Biochemist: The target is an ABM domain-containing protein from Actinomycetes, with this sequence: MSYCAEIVRFTLADSDVDTFLARRQDAIKEVKAAHPKLWSVPMCSRRADGRWVDVWIYETEEAAKTANADAANLPKFLAMVELLDNLDIEATHMPAGAVSPL

The starting nanobody, numbered sequentially along its chain, is: QVQLQESGGGLVQAGGSLRLSCTTSGFTRNLYYMSWFRQAPGEEREFVGEIMSFSDYARYADSVKGRFTISRDNAKNTFYLQMNSLKTEDTAVYYCARRPLTLLDPVNPDNYDPWGQGTQVTVSS

The predicted pose of the binder on its target:
Amino acid sequence: MSYCAEIVRFTLADSDVDTFLARRQDAIKEVKAAHPKLWSVPMCSRRADGRWVDVWIYETEEAAKTANADAANLPKFLAMVELLDNLDIEATHMPAGAVSPL
Amino acid sequence: QVQLQESGGGLVQAGGSLRLSCTTSGFTRNLYYMSWFRQAPGEEREFVGEIMSFSDYARYADSVKGRFTISRDNAKNTFYLQMNSLKTEDTAVYYCARRPLTLLDPVNPDNYDPWGQGTQVTVSS
């Protein structure tokens, strides 16, 4: 069994960061409610080169695909993405053994 | 203004492979599907498959599933259709087309704008 960890990359204007983070909180709640197999959203950080990385983890690849296909019906998610440029989502396989609680 | 241009068509023997490219120009910020359609002489345009502009998730018509793969390279503003195990019935003009994320029916050609000019694929027996 493996999770689907979506590695989300984008660029974001410095002036939009606070607005983005607020919209992101609403989007996480919205997606979790509509797609309960959203398992964890453990990080969102800016790289040294200024690009951003966000990670959204679903219980299965099918759950991630279903959630992505539903994006047009998720207004809080769309409002968050509206602020982003160069959005790219890479789906990865995260084995259950890669979960490392501290 | 967004423009689409297909390339990579040609003549190939049955069982062979061919990769088509769809290059976009203009503003690409919007969330959309990029889709491939094909049209054989005397027939209507047929949905082949789609990929989201921002994700690797793709969907395919049953007639090509397992043989065709759609991918993207955002750094090159390009989408690809990899066609393997080609059959003579795959002979058609292939088009890429853009559909807004909010128009939910992928097989309806009226949901797409713009369209590319098309590239001919001919599969000989």
């Amino acid at each position: 069994m493996s999770y689907c960890a979506e590695i989300v990359r984008f660029t974001l204007a410095d002036s939009d960061v606070d607005t983005f983070l607020a919209r992101r909180q609403d989007a996480i709640k919205e997606v979790k409610a509509a797609h309960p197999k959203l398992w964890s959203v453990p990080m969102c950080s800016r790289r040294a080169d200024g690009r951003w990385v966000d990670v959204w983890i679903y219980e299965t690849e099918e759950a991630a695909k279903t959630a992505n296909a539903d994006a047009a019906n998720l207004p809080k998610f769309l409002a968050m993405v509206e602020l982003l440029d160069n959005l790219d989502i890479e789906a990865t396989h995260m084995p259950a053994g890669a979960v490392s609680p501290l | 203004q967004v423009q689409l241009q297909e390339s990579g068509g040609g003549l190939v023997q049955a069982g062979g492979s061919l990769r088509l490219s769809c290059t976009t120009s203009g503003f690409t910020r919007n969330l959309y599907y990029m889709s491939w359609f094909r049209q054989a002489p005397g027939e209507e345009r047929e949905f082949v498959g789609e990929i989201m502009s921002f994700s690797d998730y793709a969907r395919y018509a049953d007639s090509v599933k397992g043989r065709f793969t759609i991918s993207r390279d955002n750094a090159k503003n390009t989408f690809y259709l990899q066609m393997n195990s080609l059959k003579t019935e795959d002979t058609a003009v292939y088009y890429c087309a853009r559909r807004p994320l909010t128009l939910l029916d992928p097989v309806n050609p009226d949901n797409y704008d713009p369209w590319g000019q098309g590239t001919q694929v001919t599969v000989s027996s």

Structural biologist: Every structure and every shift in binding discussed here is a computed prediction rather than a measurement.

Biochemist: What happens when the binder carries R29I and F54L?

Structural biologist: Predicted affinity decreases sharply. In CDR1, R29 forms a salt bridge with target D85 and a hydrogen bond to the backbone of target E82. In CDR2, F54 rests against target L87 and I89. The mutant cannot be placed reliably, and either the lost charge or the lost ring could be responsible.

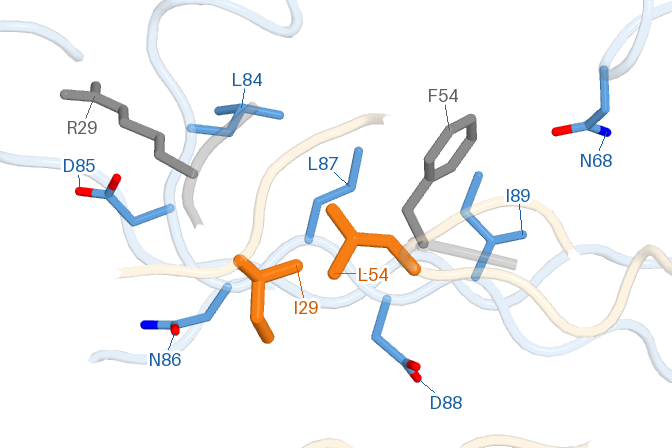
R29I and F54L are overlaid on the earlier pose near target D85, L87 and I89, with old side chains gray, new ones orange and target residues blue. Each close-up shows one of several predicted models, with close polar atoms joined by dashes; the text goes by what most predictions agree on, which may be fewer bonds.

Biochemist: How do Y33I and Y57L compare with the starting sequence?

Structural biologist: That mutant is inferior by the score. Y33 in CDR1 only grazes target A69, and Y57 in CDR2 has no stable partner. With no trustworthy pose for the mutant, the contacts leave the loss unexplained.

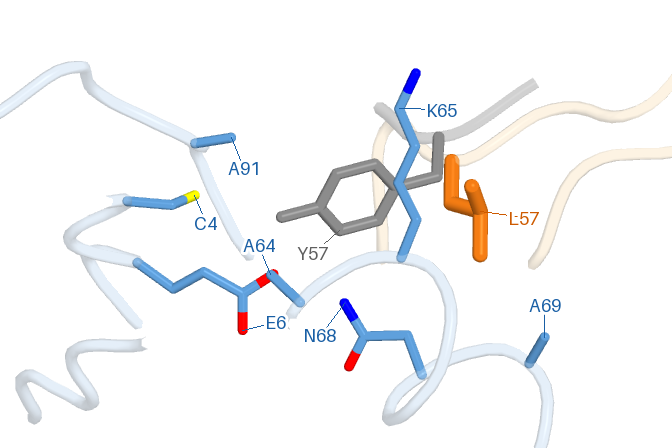
Y57L is shown with target E6, K65, N68 and A69.

Biochemist: What about L101I and L104K, in CDR3?

Structural biologist: They give a predicted gain, and this mutant becomes the parent sequence. Either side chain at 101 brushes target A71, A72 and L78. Where L104 only skims target A72, K104 hydrogen-bonds to target N73. A polar group may suit that loop, though the two changes aren't separated.

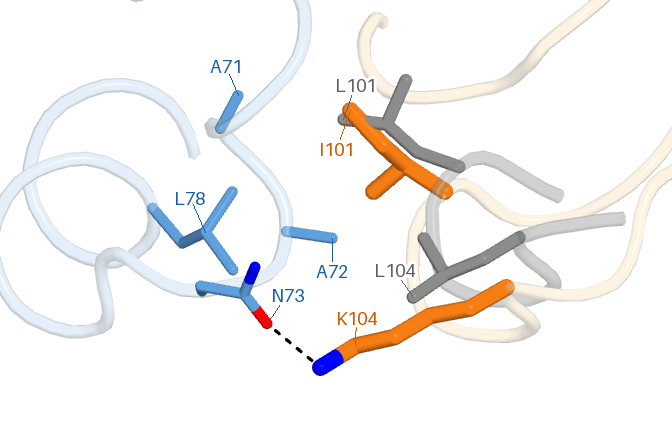
L101I and L104K appear beside target A71, A72, N73 and L78.

Biochemist: Suppose that parent takes N30G and Y57T.

Structural biologist: Predicted binding is about the same, so neither is kept. N30 in CDR1 hydrogen-bonds to the backbone of target L84, N86 and L87, whereas glycine bonds only to L84. T57 gives up the tyrosine's packing against target K65 and A69. New contacts may compensate: binder T28 bonds to target N86, and binder R29 leans on target E82.

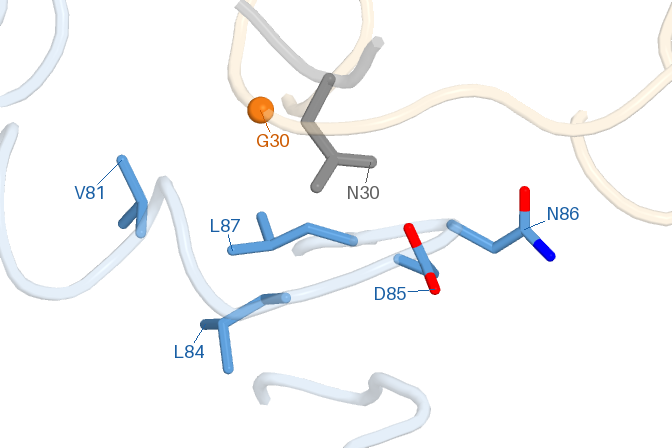
N30G is shown near target L84, D85, N86 and L87.

Biochemist: And T28R with N30V, both in CDR1?

Structural biologist: Predicted binding is weaker. Like the threonine, R28 hardly reaches target D85, so its charge earns no salt bridge. V30 still lies against target D85 and L87, but its side chain cannot make asparagine's hydrogen bonds to the target backbone, a plausible cost.

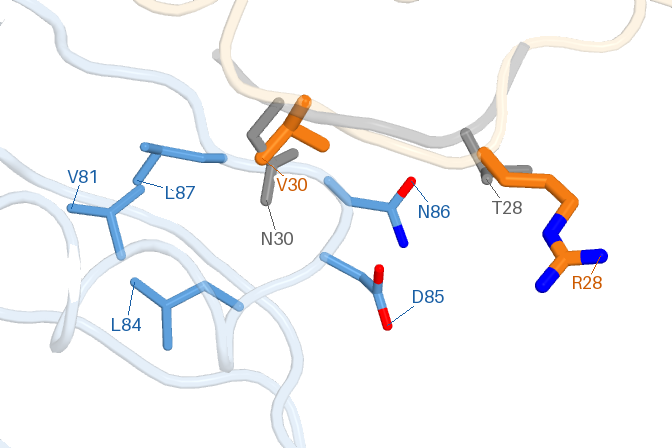
T28R and N30V appear with target V81 and L84 through L87.

Biochemist: What do M52Q in CDR2 and K104N in CDR3 do?

Structural biologist: Predicted affinity increases greatly, and both enter the parent sequence. M52 presses against target N68 and A69, while Q52 just grazes N68. N104 trades the bond to target N73 for packing against target A72. Elsewhere, binder L31 meets target L87, binder Y33 bonds to the backbone of target N68, and binder S55 meets target I89. The pair may help by letting these other residues settle.

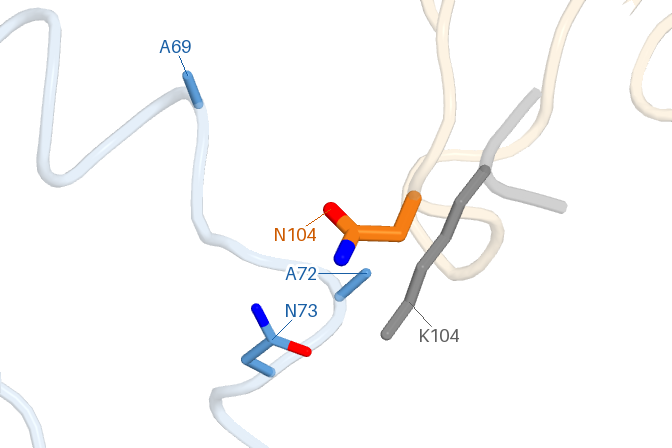
K104N is shown beside target A69, A72 and N73.

Biochemist: How does the new parent respond to N30S and P109A?

Structural biologist: With a large predicted loss. Neither position 30 nor position 109, in CDR3, holds a steady target contact in this parent or the mutant. Binder Y57 picks up target A69, but the three contacts just gained by L31, Y33 and S55 disappear. That suggests an indirect effect on loop shape.

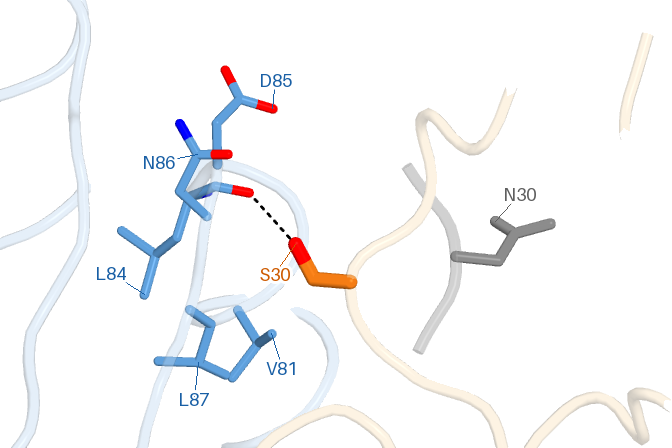
N30S is shown near target L84 through L87, with the old binder overlaid on the new pose.

Biochemist: What comes of I101V and T102Y in CDR3?

Structural biologist: The mutant is far inferior by the score. I101 packs against target L78 and shares a backbone hydrogen bond with target A72, while the shorter valine only rests on A72. Y102 loses threonine's light touch on both, and binder N104 also leaves target A72. The loop seems sensitive to side-chain size.

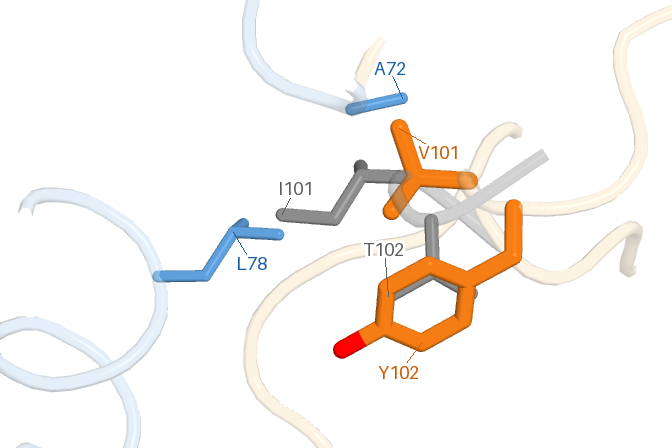
I101V and T102Y appear with target A72 and L78.

Biochemist: And Y57T paired with T102D?

Structural biologist: Predicted binding is much weaker. In this parent, Y57 hydrogen-bonds to target E6 and lies against target E6, A64, K65, N68 and A91. Threonine merely brushes K65 and N68. D102 only grazes target A72, and those same L31, Y33 and S55 contacts vanish. Y57T is tolerated in the earlier pairing, so either the ring matters more now or the aspartate does much of the damage.

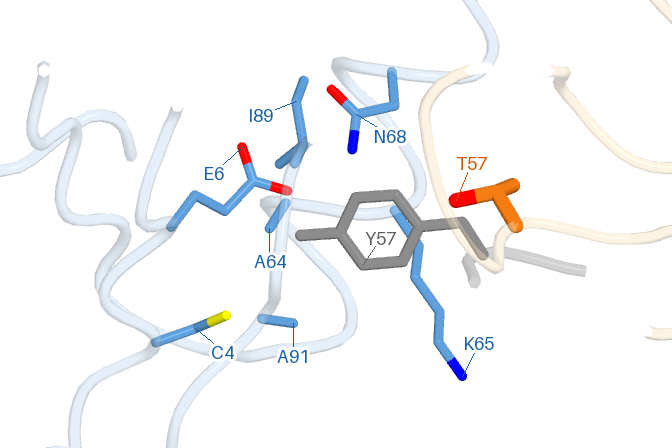
Y57T is shown among target E6, A64, K65, N68 and A91.

Biochemist: What if the changes are F54Y and N104R?

Structural biologist: Predicted affinity is essentially unchanged, and the parent sequence stays. Y54 preserves the packing against target L87 and I89 and the backbone bond to I89, so either aromatic ring appears to fit. R104 keeps target A72 and adds a hydrogen bond to target N73, while binder T102 meets target L78, all without net benefit.

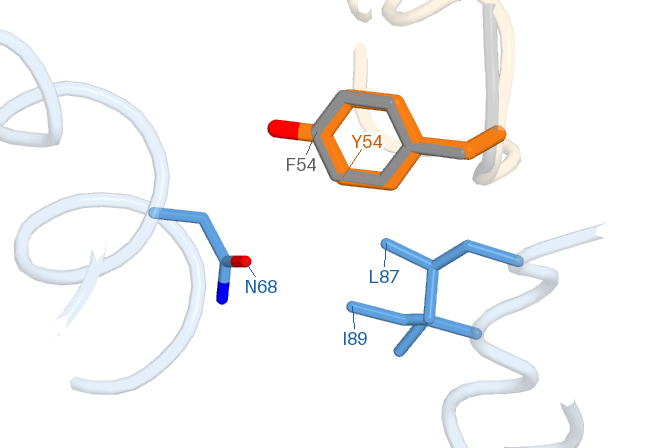
F54Y appears beside target N68, L87 and I89.

Biochemist: How do S53A and A58T in CDR2 fare?

Structural biologist: This mutant is superior by the score and becomes the parent sequence. Position 53 has no lasting contact either way, but T58 turns a glancing contact with target K65 into a hydrogen bond through its own backbone. Binder R29 and N30 gain bonds to the backbone of target L84 and L87, respectively, and binder T102 settles against target L78, although I101 loses its bond to target A72. The loops may simply seat better.

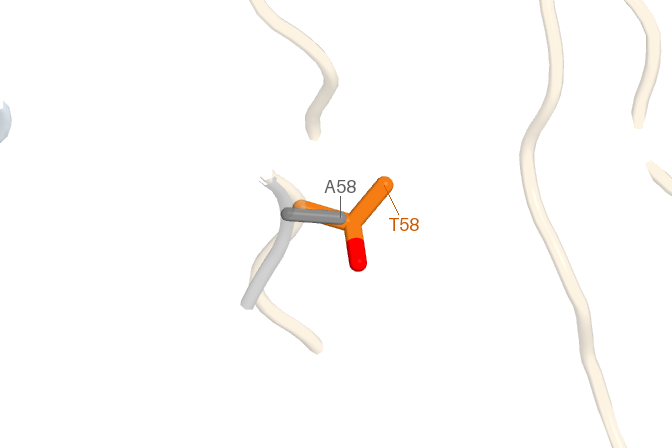
A58T is shown with no target residue close enough to be drawn.

Biochemist: From there, what about N30F and F54I?

Structural biologist: Predicted affinity decreases steeply. The mutant has no dependable pose. Phenylalanine cannot replace N30's hydrogen bond to the backbone of target L87, and branched isoleucine may fit target L87 and I89 less well than a flat ring does.

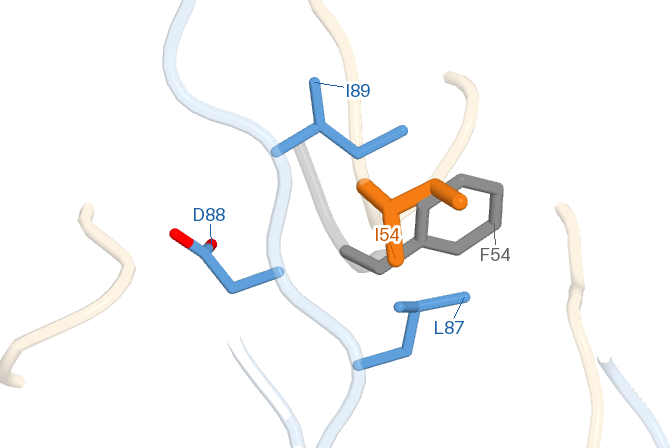
F54I is shown with target L87, D88 and I89.

Biochemist: What does Q52I do alongside the reversal A53S?

Structural biologist: Together they bring a large predicted loss. I52 grazes target N68 just as glutamine does, and S53 brushes target L87. Despite some new contacts, including binder F54 with target F77, binder L31 leaves target L87, and binder Y33 and Y57 lose their bonds to target N68 and E6. The cost appears to fall on the neighbors.

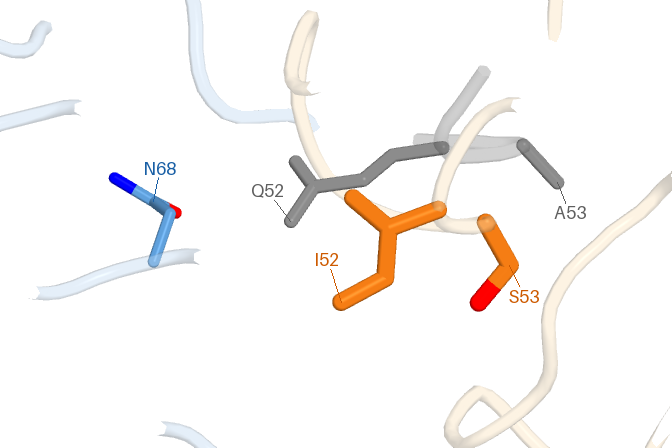
Q52I and A53S appear with target N68.

Biochemist: And L31T with Y33H, in CDR1?

Structural biologist: Predicted binding is far weaker. L31 nestles against target V81 and L87, and Y33 bonds to the backbone of target N68. Neither replacement holds a contact, probably because both are smaller and threonine is less suited to a hydrophobic patch. Binder R29 also loses its bond to the backbone of target E82, and S55 leaves target I89.

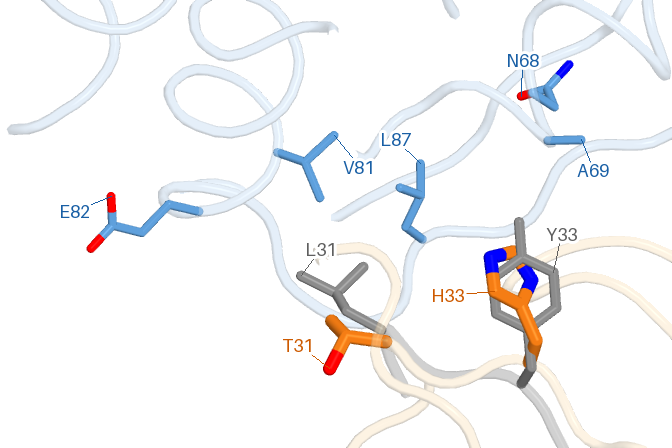
L31T and Y33H are shown near target N68, V81 and L87.

Biochemist: How about D56G in CDR2 with N104L?

Structural biologist: Predicted affinity decreases. Glycine loses only a faint contact with target I89, and L104 sits on target A72 as asparagine does, so the contacts explain little. A more flexible CDR2 or the loss of polarity at 104 could contribute.

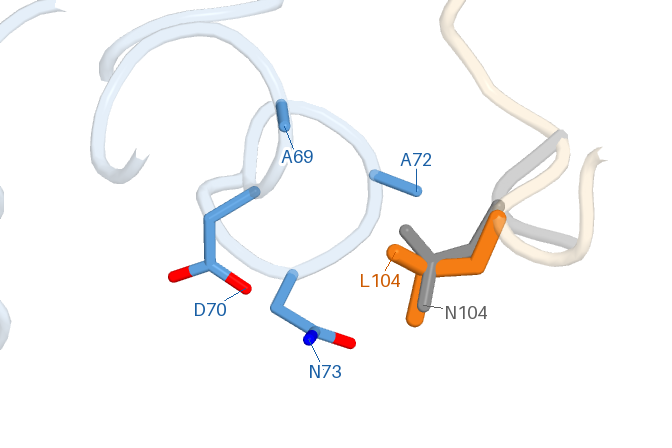
N104L appears beside target A69, D70, A72 and N73.

Biochemist: What is the result of L31D and Q52L?

Structural biologist: By the score, the mutant is greatly inferior. D31 scarcely reaches target V81 and no longer covers target L87, as one might expect of a charge facing hydrophobic side chains. L52 packs more closely against target N68 than glutamine does, but that doesn't rescue the pair.

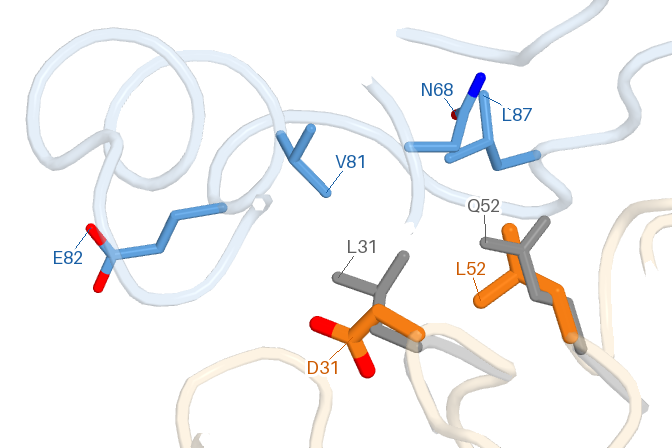
L31D and Q52L are shown with target N68, V81, E82 and L87.

Biochemist: And if Q52L comes with L103R in CDR3?

Structural biologist: The predicted loss is again large. L52 only skims target N68, and R103 loses leucine's slight contact with target A72. The pose shifts, giving binder N30 and F54 new contacts but parting L31 from target L87 and breaking the bonds of Y33 and Y57 to target N68 and E6. The resemblance to the Q52I mutant points toward position 52, without isolating it.

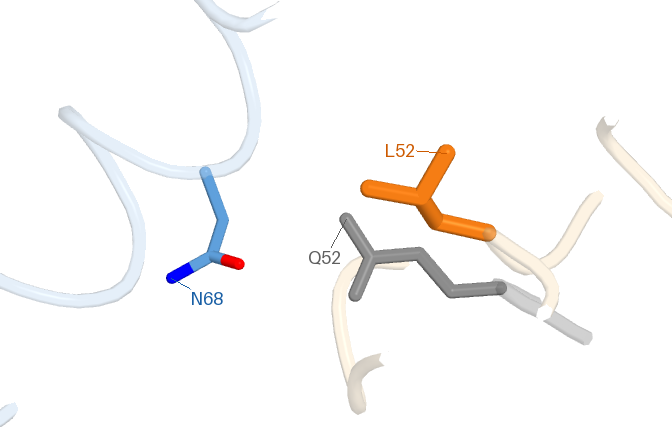
Q52L appears next to target N68.

Biochemist: What happens with D56Y and R59K in CDR2?

Structural biologist: Predicted binding holds about level, so neither is adopted. Where D56 just brushes target I89, Y56 hydrogen-bonds to target E6 and N68 and lies against target E6, K65, I89, E90 and A91. However, binder Y57 loses target E6, Y33 loses its bond to target N68, and K59 drops a faint contact with target A69. The new tyrosine seems largely to take over its neighbor's job.

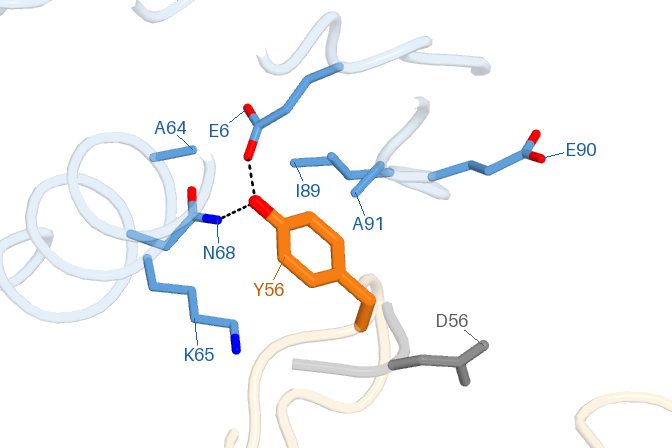
D56Y is shown among target E6, K65, N68, I89, E90 and A91.

Biochemist: Which sequence is best overall?

Structural biologist: The one carrying M52Q, S53A, A58T, L101I and L104N, the last by way of lysine. Its predicted binding is much stronger than the starting nanobody's, and its interface is modelled with confidence. It reads: QVQLQESGGGLVQAGGSLRLSCTTSGFTRNLYYMSWFRQAPGEEREFVGEIQAFSDYTRYADSVKGRFTISRDNAKNTFYLQMNSLKTEDTAVYYCARRPITLNDPVNPDNYDPWGQGTQVTVSS

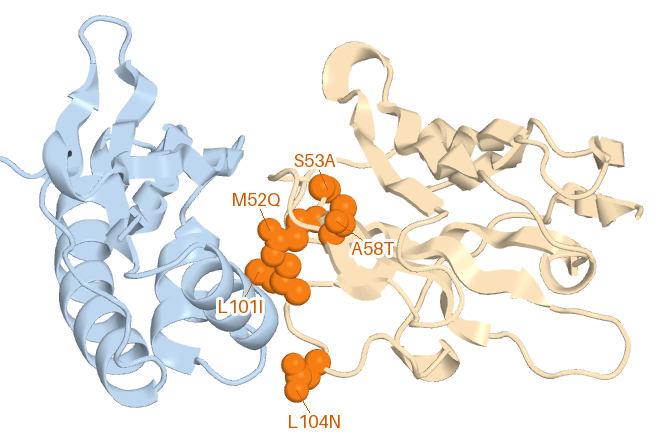
The whole final complex shows the target in pale blue and the binder in pale orange, with side chains that differ from the start as orange spheres.

Biochemist: So what does this target want from a binder?

Structural biologist: The predictions favor hydrophobic cover for target V81, L87 and I89, supplied by binder L31 and an aromatic ring at 54, with S55 alongside. Around that patch they favor complementary charges, with binder R29 pairing with target E82 and D85, and framework R72 with target D88. Binder N30 and Y33 offer hydrogen bonds to the target backbone, while Y57 reaches target E6 and the helix bearing K65.

Elsewhere in the binder, they favor glutamine at 52, A53 with T58, I101 and T102 against target L78, and a polar residue at 104. They disfavor aliphatic side chains at 52 or 54, polar or charged ones at 31, smaller ones at 33, and bulk or negative charge at 102. Because the changes come in pairs, each of these preferences is an inference. Extra contacts alone do not ensure a predicted gain, especially when they displace those of a neighbor.